# Fitting an antibody to a lysine-rich face of a HicA toxin

Lysine is an awkward partner. Its flexible hydrocarbon stem can pack against nonpolar groups, but its charged tip needs water, hydrogen bond acceptors or an acid. The site considered here, on a bacterial type II toxin-antitoxin system HicA family toxin, is mostly helical and crowded with lysines, so a binder has to accommodate both kinds of chemistry in a small space.

Target sequence: MGRLGNVSGKRAVNAFKKLGYQIARQTGSHIILRHQNRPTLTIPNHKELAPGLLRAIISQAGLNVTDFIKNL

Starting antibody Fv: VH: EVQLLESGGGLVQPGGSLRLSCAASGFTFDIEVDTWVRQAPGKGLEWVSSIGSGGGSTYYADSVKGRFTISRDNSKNTLYLQMNSLRAEDTAVYYCAKEAWDLDEGWAFYLWGRGTLVTVSS VL: DIQMTQSPSSLSASVGDRVTITCRASQSIINLLNWYQQKPGKAPKLLIYAASSLQSGVPSRFSGSGSGTDFTLTISSLQPEDFATYYCQQDFNYPYTFGQGTKLEIK

Backbone model:
Amino acid sequence: MGRLGNVSGKRAVNAFKKLGYQIARQTGSHIILRHQNRPTLTIPNHKELAPGLLRAIISQAGLNVTDFIKNL
Amino acid sequence: EVQLLESGGGLVQPGGSLRLSCAASGFTFDIEVDTWVRQAPGKGLEWVSSIGSGGGSTYYADSVKGRFTISRDNSKNTLYLQMNSLRAEDTAVYYCAKEAWDLDEGWAFYLWGRGTLVTVSS
Amino acid sequence: DIQMTQSPSSLSASVGDRVTITCRASQSIINLLNWYQQKPGKAPKLLIYAASSLQSGVPSRFSGSGSGTDFTLTISSLQPEDFATYYCQQDFNYPYTFGQGTKLEIK
Repeated sequence: MGRLGNVSGKRAVNAFKKLGYQIARQTGSHIILRHQNRPTLTIPNHKELAPGLLRAIISQAGLNVTDFIKNL
Repeated sequence: EVQLLESGGGLVQPGGSLRLSCAASGFTFDIEVDTWVRQAPGKGLEWVSSIGSGGGSTYYADSVKGRFTISRDNSKNTLYLQMNSLRAEDTAVYYCAKEAWDLDEGWAFYLWGRGTLVTVSS
Repeated sequence: DIQMTQSPSSLSASVGDRVTITCRASQSIINLLNWYQQKPGKAPKLLIYAASSLQSGVPSRFSGSGSGTDFTLTISSLQPEDFATYYCQQDFNYPYTFGQGTKLEIK
């Protein structure tokens, strides 16, 4: 759990924005993020993201967890 | 409570330069001020620039791109705005602010400085 | 860029009135819309974030609603200290943008 606990979908979206992503749209309960050079991400817009899911999304983006946490 | 204090404003001729500073303080907290917002006299608010933390990017309003540079010295817990090639339309009160999206810290621009006036005039 | 348009630009009202200010975004911003209050000579103060969430310490007479492109700030019973200029602001994407402001004056 550690430093990725208690992170909402919206908070995660904001951290990814600080790392170069832009919100493209919302589809159902998910927010779609795009980046010029990184893969498109799909973030559940939940009040709390499972830490394992969030870690997987960070990895999918090609980002390290330390940089992501600095932008939370 | 954390306080933000801007400095470095003043009168400058068109084409000149100024460097604004914003100091943040609190007990031993690592509050990283990250944003400049300006307001021309009698006008509305305009976001100017934001900077992400480690590994993060810098962002600028189109009106200042190429002329202004945001930076941060974490050892001094200080945010800077280097303003070059100043124009009359850059005349404004410049505020520093902190953005958060955090249950414990705050949301949006929840913390603002007092503002420092920059006047660009012949 | 996302343009934010406030209405009205100014209004006069009396203590005790119900006041409604609107903000329209040029594209959907979901609920990523904030409201600020600013008094002359002072820095802005956050009132509402995420369209409808009340910032800590802000009186409950302030409320926000809306999603997508149309947003509303409501003051249910105007108090003397509420006479100020109000700004909406989107934090959906950079560059962040503010509405032009709504000046609320004493009638």

Residues are numbered sequentially along each chain. Antibody residues are labelled heavy or light, and all others belong to the target. Nothing here is measured in a laboratory: both the structures and the binding effects are computational predictions.

In the starting model, heavy CDR-H2 lies against K17, K18, G20, K70 and N71, while CDR-H3 reaches R11. Light CDR-L3 meets K17, Q22 and I23, and CDR-L1 touches K10 and Q26. Each candidate is built on, and compared with, the best design so far.

## Candidate 1

Heavy S57D/Y59R with light I30D is predicted to be strongly affinity-reducing. In CDR-H2, heavy S57 makes a backbone-to-backbone hydrogen bond with K18, and heavy Y59 bonds to the backbone of K17 and G20. Light I30 packs against Q26. The variant has no reliable binding position, so its contacts are unknown, but arginine beside two target lysines may be repelled.

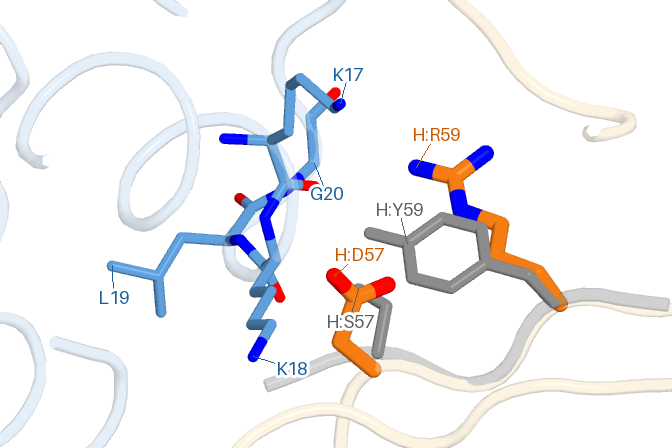
Heavy S57D/Y59R overlaid on the earlier pose near K17, K18 and G20, with old side chains gray, new ones orange and target residues blue. Each close-up shows one of several predicted models, with close polar atoms joined by dashes; a bond that most other predictions lack is treated as absent in the text.

## Candidate 2

Incorporating light L32Y/Y94H/Y96T is expected to reduce affinity sharply. Light L32 and Y94 only graze the target, whereas light Y96, in CDR-L3, both packs against K17 and hydrogen-bonds to it. Threonine is probably too short to do the same, though with three edits and no trustworthy model of the complex, the cause stays open.

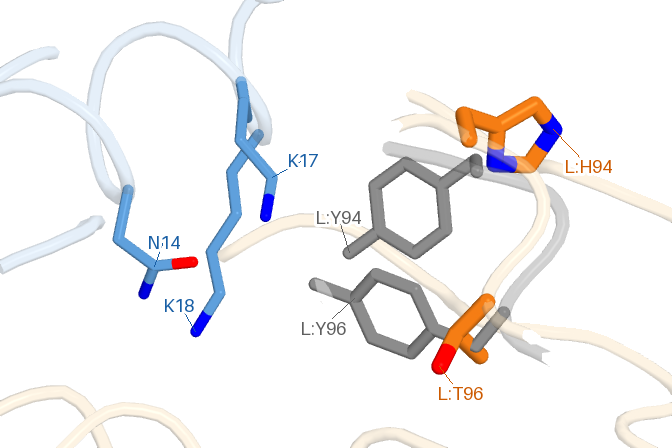
Light Y94H/Y96T placed on the earlier pose beside N14, K17 and K18.

## Candidate 3

In the heavy G52N/G54N/W107D plus light N31D variant, the predicted interaction is greatly weakened. The two CDR-H2 glycines sit close to N71, heavy W107 has no consistent contact, and light N31 hydrogen-bonds to K10. Two new acids might seem to suit a basic site, yet the antibody finds no settled position. Charge alone does not appear to be enough.

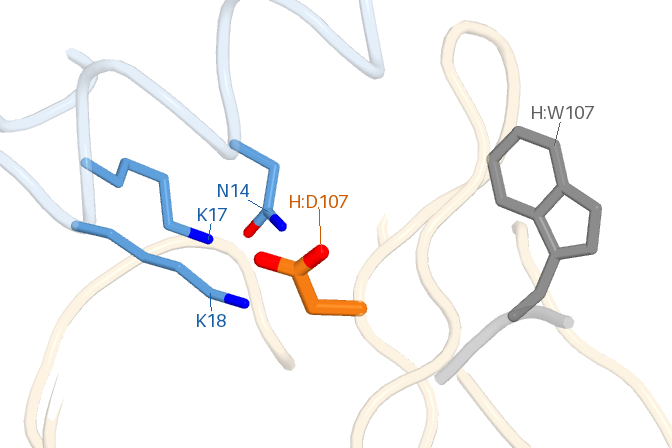
Heavy W107D on the earlier pose, with N14, K17 and K18.

## Candidate 4

Introduced into the starting design, heavy G56A/Y59L with light F92Y produces a large loss in predicted binding. Heavy G56 skims K18, L19 and N71, where even a methyl group could crowd the loop. Leucine cannot reproduce the hydrogen bonds of heavy Y59, and light F92Y adds a hydroxyl to a ring that packs on I23. The resulting model is too uncertain to separate these effects.

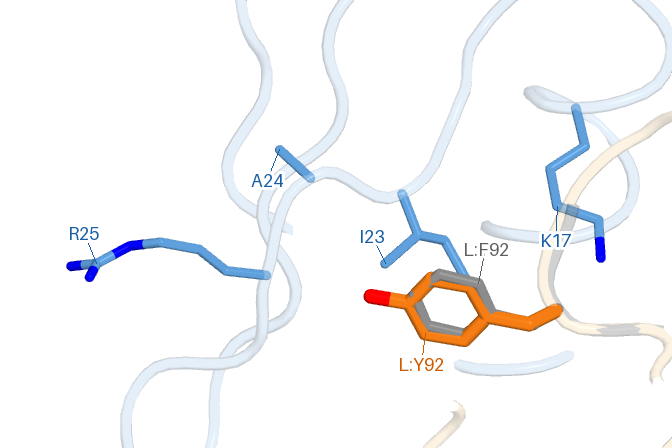
Light F92Y with K17, I23, A24 and R25.

## Candidate 5

Heavy Y59F/W101V with light N31G is computed to be affinity-enhancing. Without its hydroxyl, heavy F59 gives up the bonds to K17 and G20 and packs on K18. In CDR-H3, heavy W101's backbone bond to R11 gives way to packing between valine and L72. Light G31 loses the bond to K10.

Trading hydrogen bonds for nonpolar contact may pay off because exposed polar groups are already well served by water, although no single edit can take the credit. All three carry forward into the new best design so far.

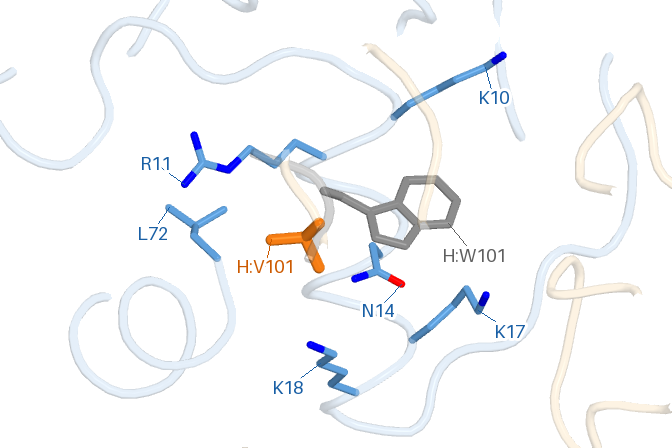
Heavy W101V among K10, R11, N14, K17, K18 and L72.

## Candidate 6

Adding heavy G52Q and light I30Y/N93I is expected to cut affinity steeply. Light N93, in CDR-L3, packs against Q22 and I23 and hydrogen-bonds to the I23 backbone, and isoleucine has no polar group to offer there. The other edits add bulk near K18 and Q26. No dependable arrangement emerges to show which matters most.

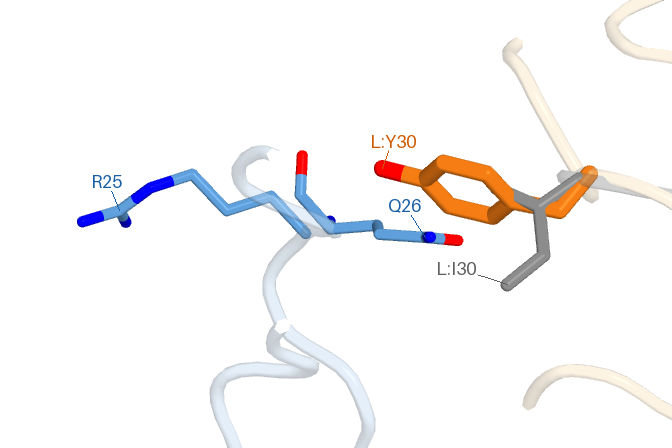
Light I30Y superimposed on the earlier pose near R25 and Q26.

## Candidate 7

With heavy S53V/G54M/E99D/E105K, the modelled interaction is much weaker, and the antibody cannot be placed with confidence. Heavy S53 packs on K70 and bonds to N71 through its backbone, with heavy G54 alongside. The edits make this stretch greasier, shorten an acid near N14 and K18, and put a positive charge near K10, where repulsion is plausible.

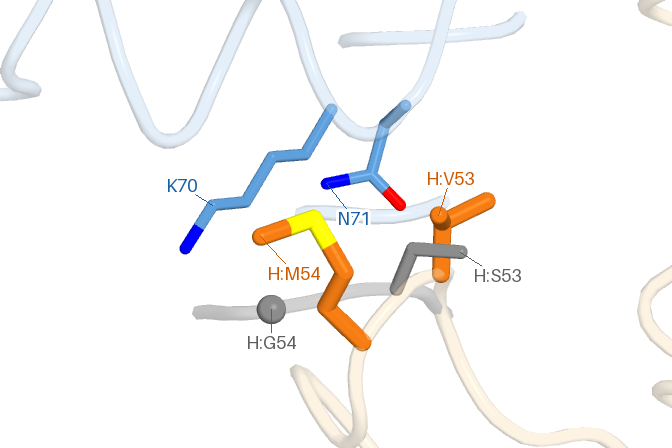
Heavy S53V/G54M on the earlier pose beside K70 and N71.

## Candidate 8

Applied to the best design so far, heavy F59Y/V101W with light F92Y causes a large drop in predicted binding. Heavy Y59 regains its bonds to the K17 and G20 backbone in place of packing on K18. Heavy W101 just brushes R11, and the L72 contact disappears. Light Y92 keeps the same contacts as phenylalanine. This supports the value of the two nonpolar contacts, though the added light-chain hydroxyl could also contribute.

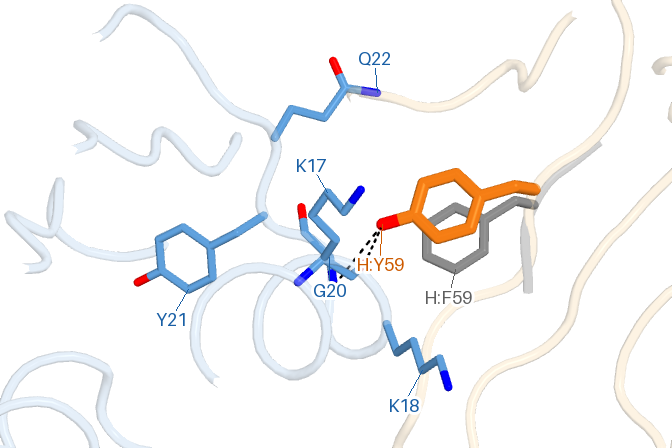
Heavy F59Y with K17, K18, G20, Y21 and Q22.

## Candidate 9

The prediction for heavy G52N/S53I/G54F with light F92S is strongly affinity-reducing. Three small CDR-H2 residues near K70 and N71 grow at once, two of them into large hydrophobes. Meanwhile, serine removes the light F92 ring that rests on I23. Both ends of the interface may suffer, but the binding geometry is unresolved.

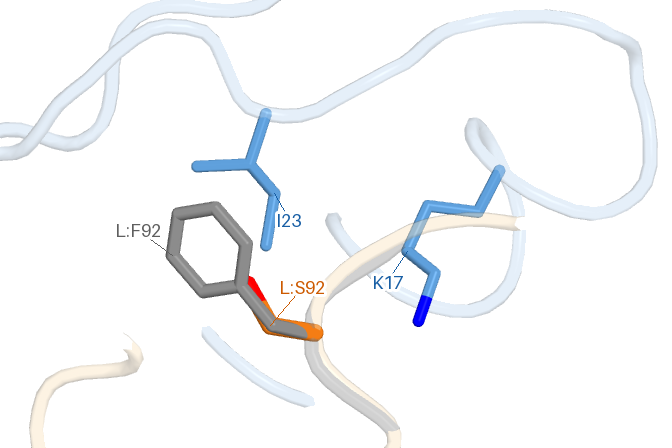
Light F92S overlaid on the earlier pose with K17 and I23.

## Candidate 10

Incorporating heavy S53N/G54Q/D104Q and light Y96N is predicted to boost affinity. Heavy N53 keeps serine's contacts and adds a hydrogen bond to the K70 backbone. Where glycine hardly reached the target, heavy Q54 bonds to D67, packs on K70 and makes a backbone bond to N71. Neutral amides seem well suited to this mix of acid, base and backbone.

Heavy Q104 only grazes S8 and K10. Light N96 drops tyrosine's bond to K17, but light D91 now forms a salt bridge with that lysine, perhaps because the smaller neighbour leaves room. The gain belongs to the four edits together, and all are kept in the new best design so far.

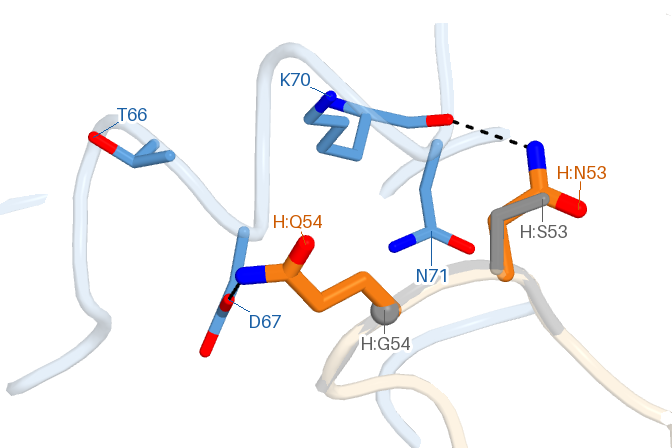
Heavy S53N/G54Q beside T66, D67, K70 and N71.

## Candidate 11

In the heavy N53S/F59Y/V101W plus light F92Y variant, computed binding is greatly weakened. This repeats the edits of candidate 8 and also removes the heavy N53 amide next to K70. No credible pose remains, which suggests that heavy Q54 and the light D91 salt bridge cannot make up for changing the residues that pack on K18, L72 and their surroundings.

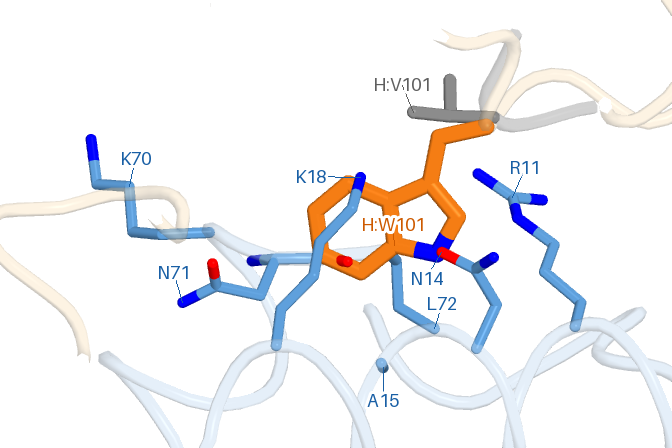
Heavy V101W laid onto the earlier pose near R11, N14, K18 and L72.

## Candidate 12

Heavy Q54M/E105T with light N93I produces a large loss in predicted binding. Methionine is about as long as glutamine but cannot donate a hydrogen bond to D67. Isoleucine again removes the amide beside I23, and threonine may disturb heavy E105's backbone bond to K10. These remain inferences, since the new complex is poorly defined.

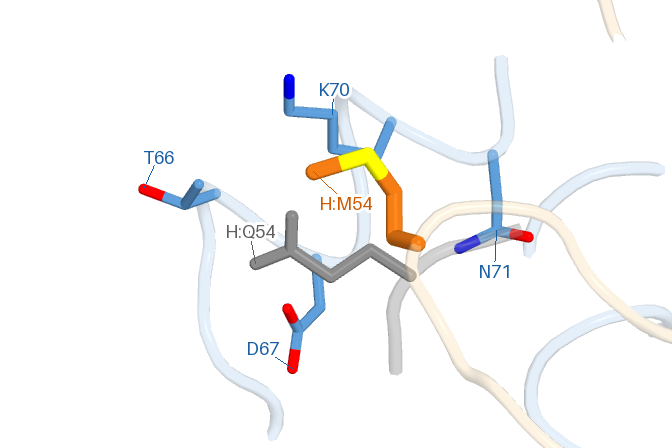
Heavy Q54M on the earlier pose with T66, D67, K70 and N71.

## Candidate 13

Heavy G52Y/D102E with light F92L/N93L is modelled as strongly affinity-reducing, with no clear docking position. The two leucines replace the ring and the amide that share the Q22 and I23 surface. Tyrosine may not fit where heavy G52 approaches K18 and N71. Heavy D102 makes only slight contact with R11, so the effect of lengthening it is hard to judge.

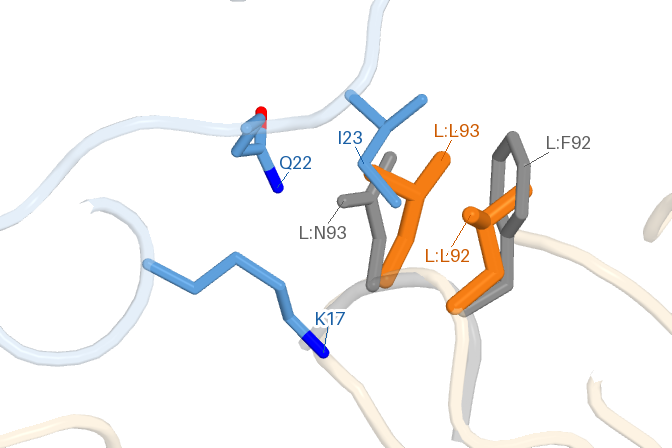
Light F92L/N93L superimposed on the earlier pose near K17, Q22 and I23.

## Candidate 14

Introducing heavy Q54R/F59Y and light F92M/Y94R is expected to lower affinity substantially. Arginine could in principle pair with D67, but it would also sit against K70. A second arginine replaces light Y94, whose backbone bonds to Q22, and the rings packing on K18 and I23 both change. Extra positive charge is a possible culprit, though no reliable structure is available to check.

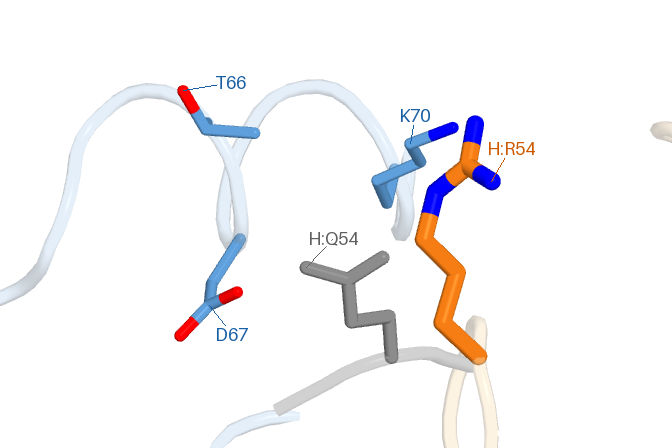
Heavy Q54R placed on the earlier pose beside T66, D67 and K70.

## Candidate 15

With heavy S57E and light N93D/Y94R, the predicted interaction is far weaker and its geometry uncertain. Heavy S57 holds K18 through the backbone, so an acidic side chain need not help. Aspartate matches the shape of light N93 but lacks its side-chain hydrogen bond donor, which the I23 backbone may need. Light R94 again adds a cation to a basic site.

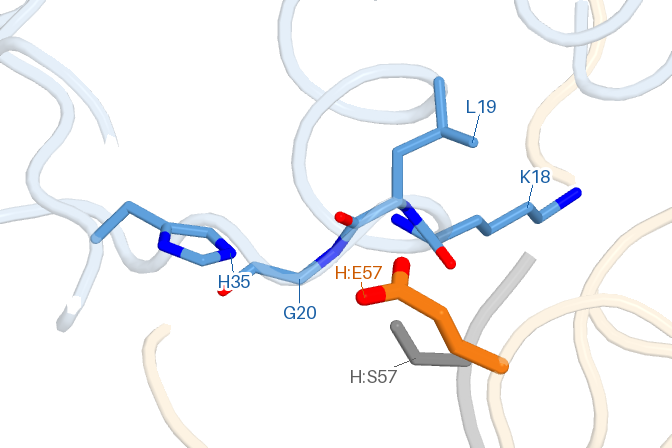
Heavy S57E on the earlier pose near K18, L19, G20 and H35.

## Candidate 16

Built into the best design so far, heavy D102T with light I30V/Y94H gives a large loss in computed binding, and no convincing complex forms. Heavy D102 and light I30 only skim R11 and Q26, while light Y94 bonds to Q22 through its backbone. These modest contacts do not explain so large an effect.

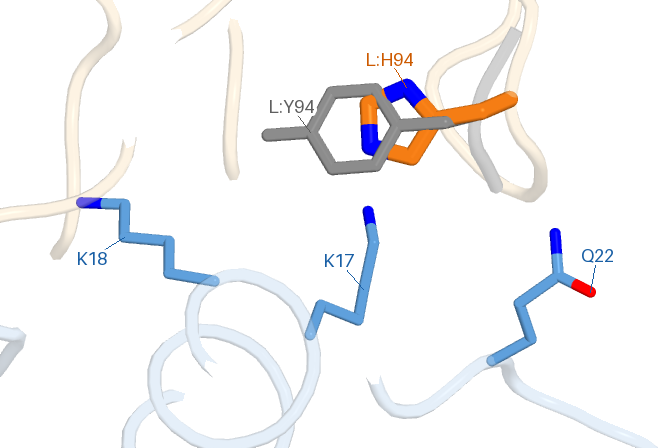
Light Y94H overlaid on the earlier pose with K17, K18 and Q22.

## Candidate 17

Heavy N53D/G56A with light L32I is predicted to be strongly affinity-reducing. Unlike heavy N53, aspartate cannot donate a side-chain hydrogen bond to the K70 backbone, and it brings negative charge toward D67. Alanine may again crowd heavy position 56, while light L32 has little contact with I23 to lose. The pose is too doubtful to assign blame.

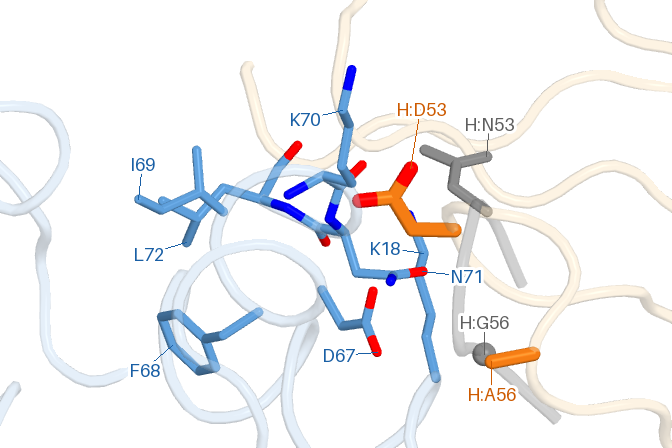
Heavy N53D/G56A on the earlier pose near K18, D67, K70 and N71.

## What this target wants

The overall best is candidate 10, which combines heavy S53N/G54Q/Y59F/W101V/D104Q with light N31G/Y96N. Its predicted binding is far better than that of the starting design, and its interface is modelled with moderate confidence.

Final sequence: VH: EVQLLESGGGLVQPGGSLRLSCAASGFTFDIEVDTWVRQAPGKGLEWVSSIGNQGGSTFYADSVKGRFTISRDNSKNTLYLQMNSLRAEDTAVYYCAKEAVDLQEGWAFYLWGRGTLVTVSS VL: DIQMTQSPSSLSASVGDRVTITCRASQSIIGLLNWYQQKPGKAPKLLIYAASSLQSGVPSRFSGSGSGTDFTLTISSLQPEDFATYYCQQDFNYPNTFGQGTKLEIK

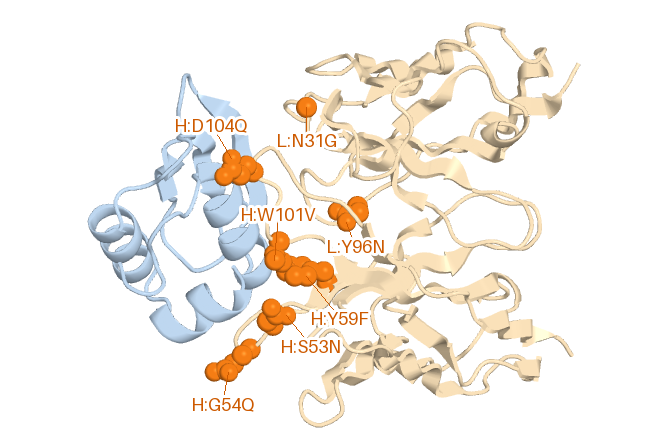
The final complex, with the target pale blue, the antibody pale orange and side chains that differ from the start shown as orange spheres.

The predictions favor neutral amides at heavy 53 and 54 facing D67, K70 and N71, phenylalanine at heavy 59 against K18, and a compact hydrophobe at heavy 101 against L72. On the light chain, they favor an acid at 91 for K17 with a smaller neighbour at 96, phenylalanine at 92 on I23, and asparagine at 93 along Q22 and I23. Heavy W107 packs across K10, V13, N14 and K17 in the final model, and backbone bonds from heavy S57, V101 and E105 and light Y94 complete the interface.

The predictions disfavor enlarging the glycines at heavy 52 and 56, making heavy 53 and 54 hydrophobic, replacing light F92, N93 or Y94, adding positive charge, or scattering acids simply because the target is basic. Every edit was tested in combination, so these are patterns across designs and not established effects of single residues.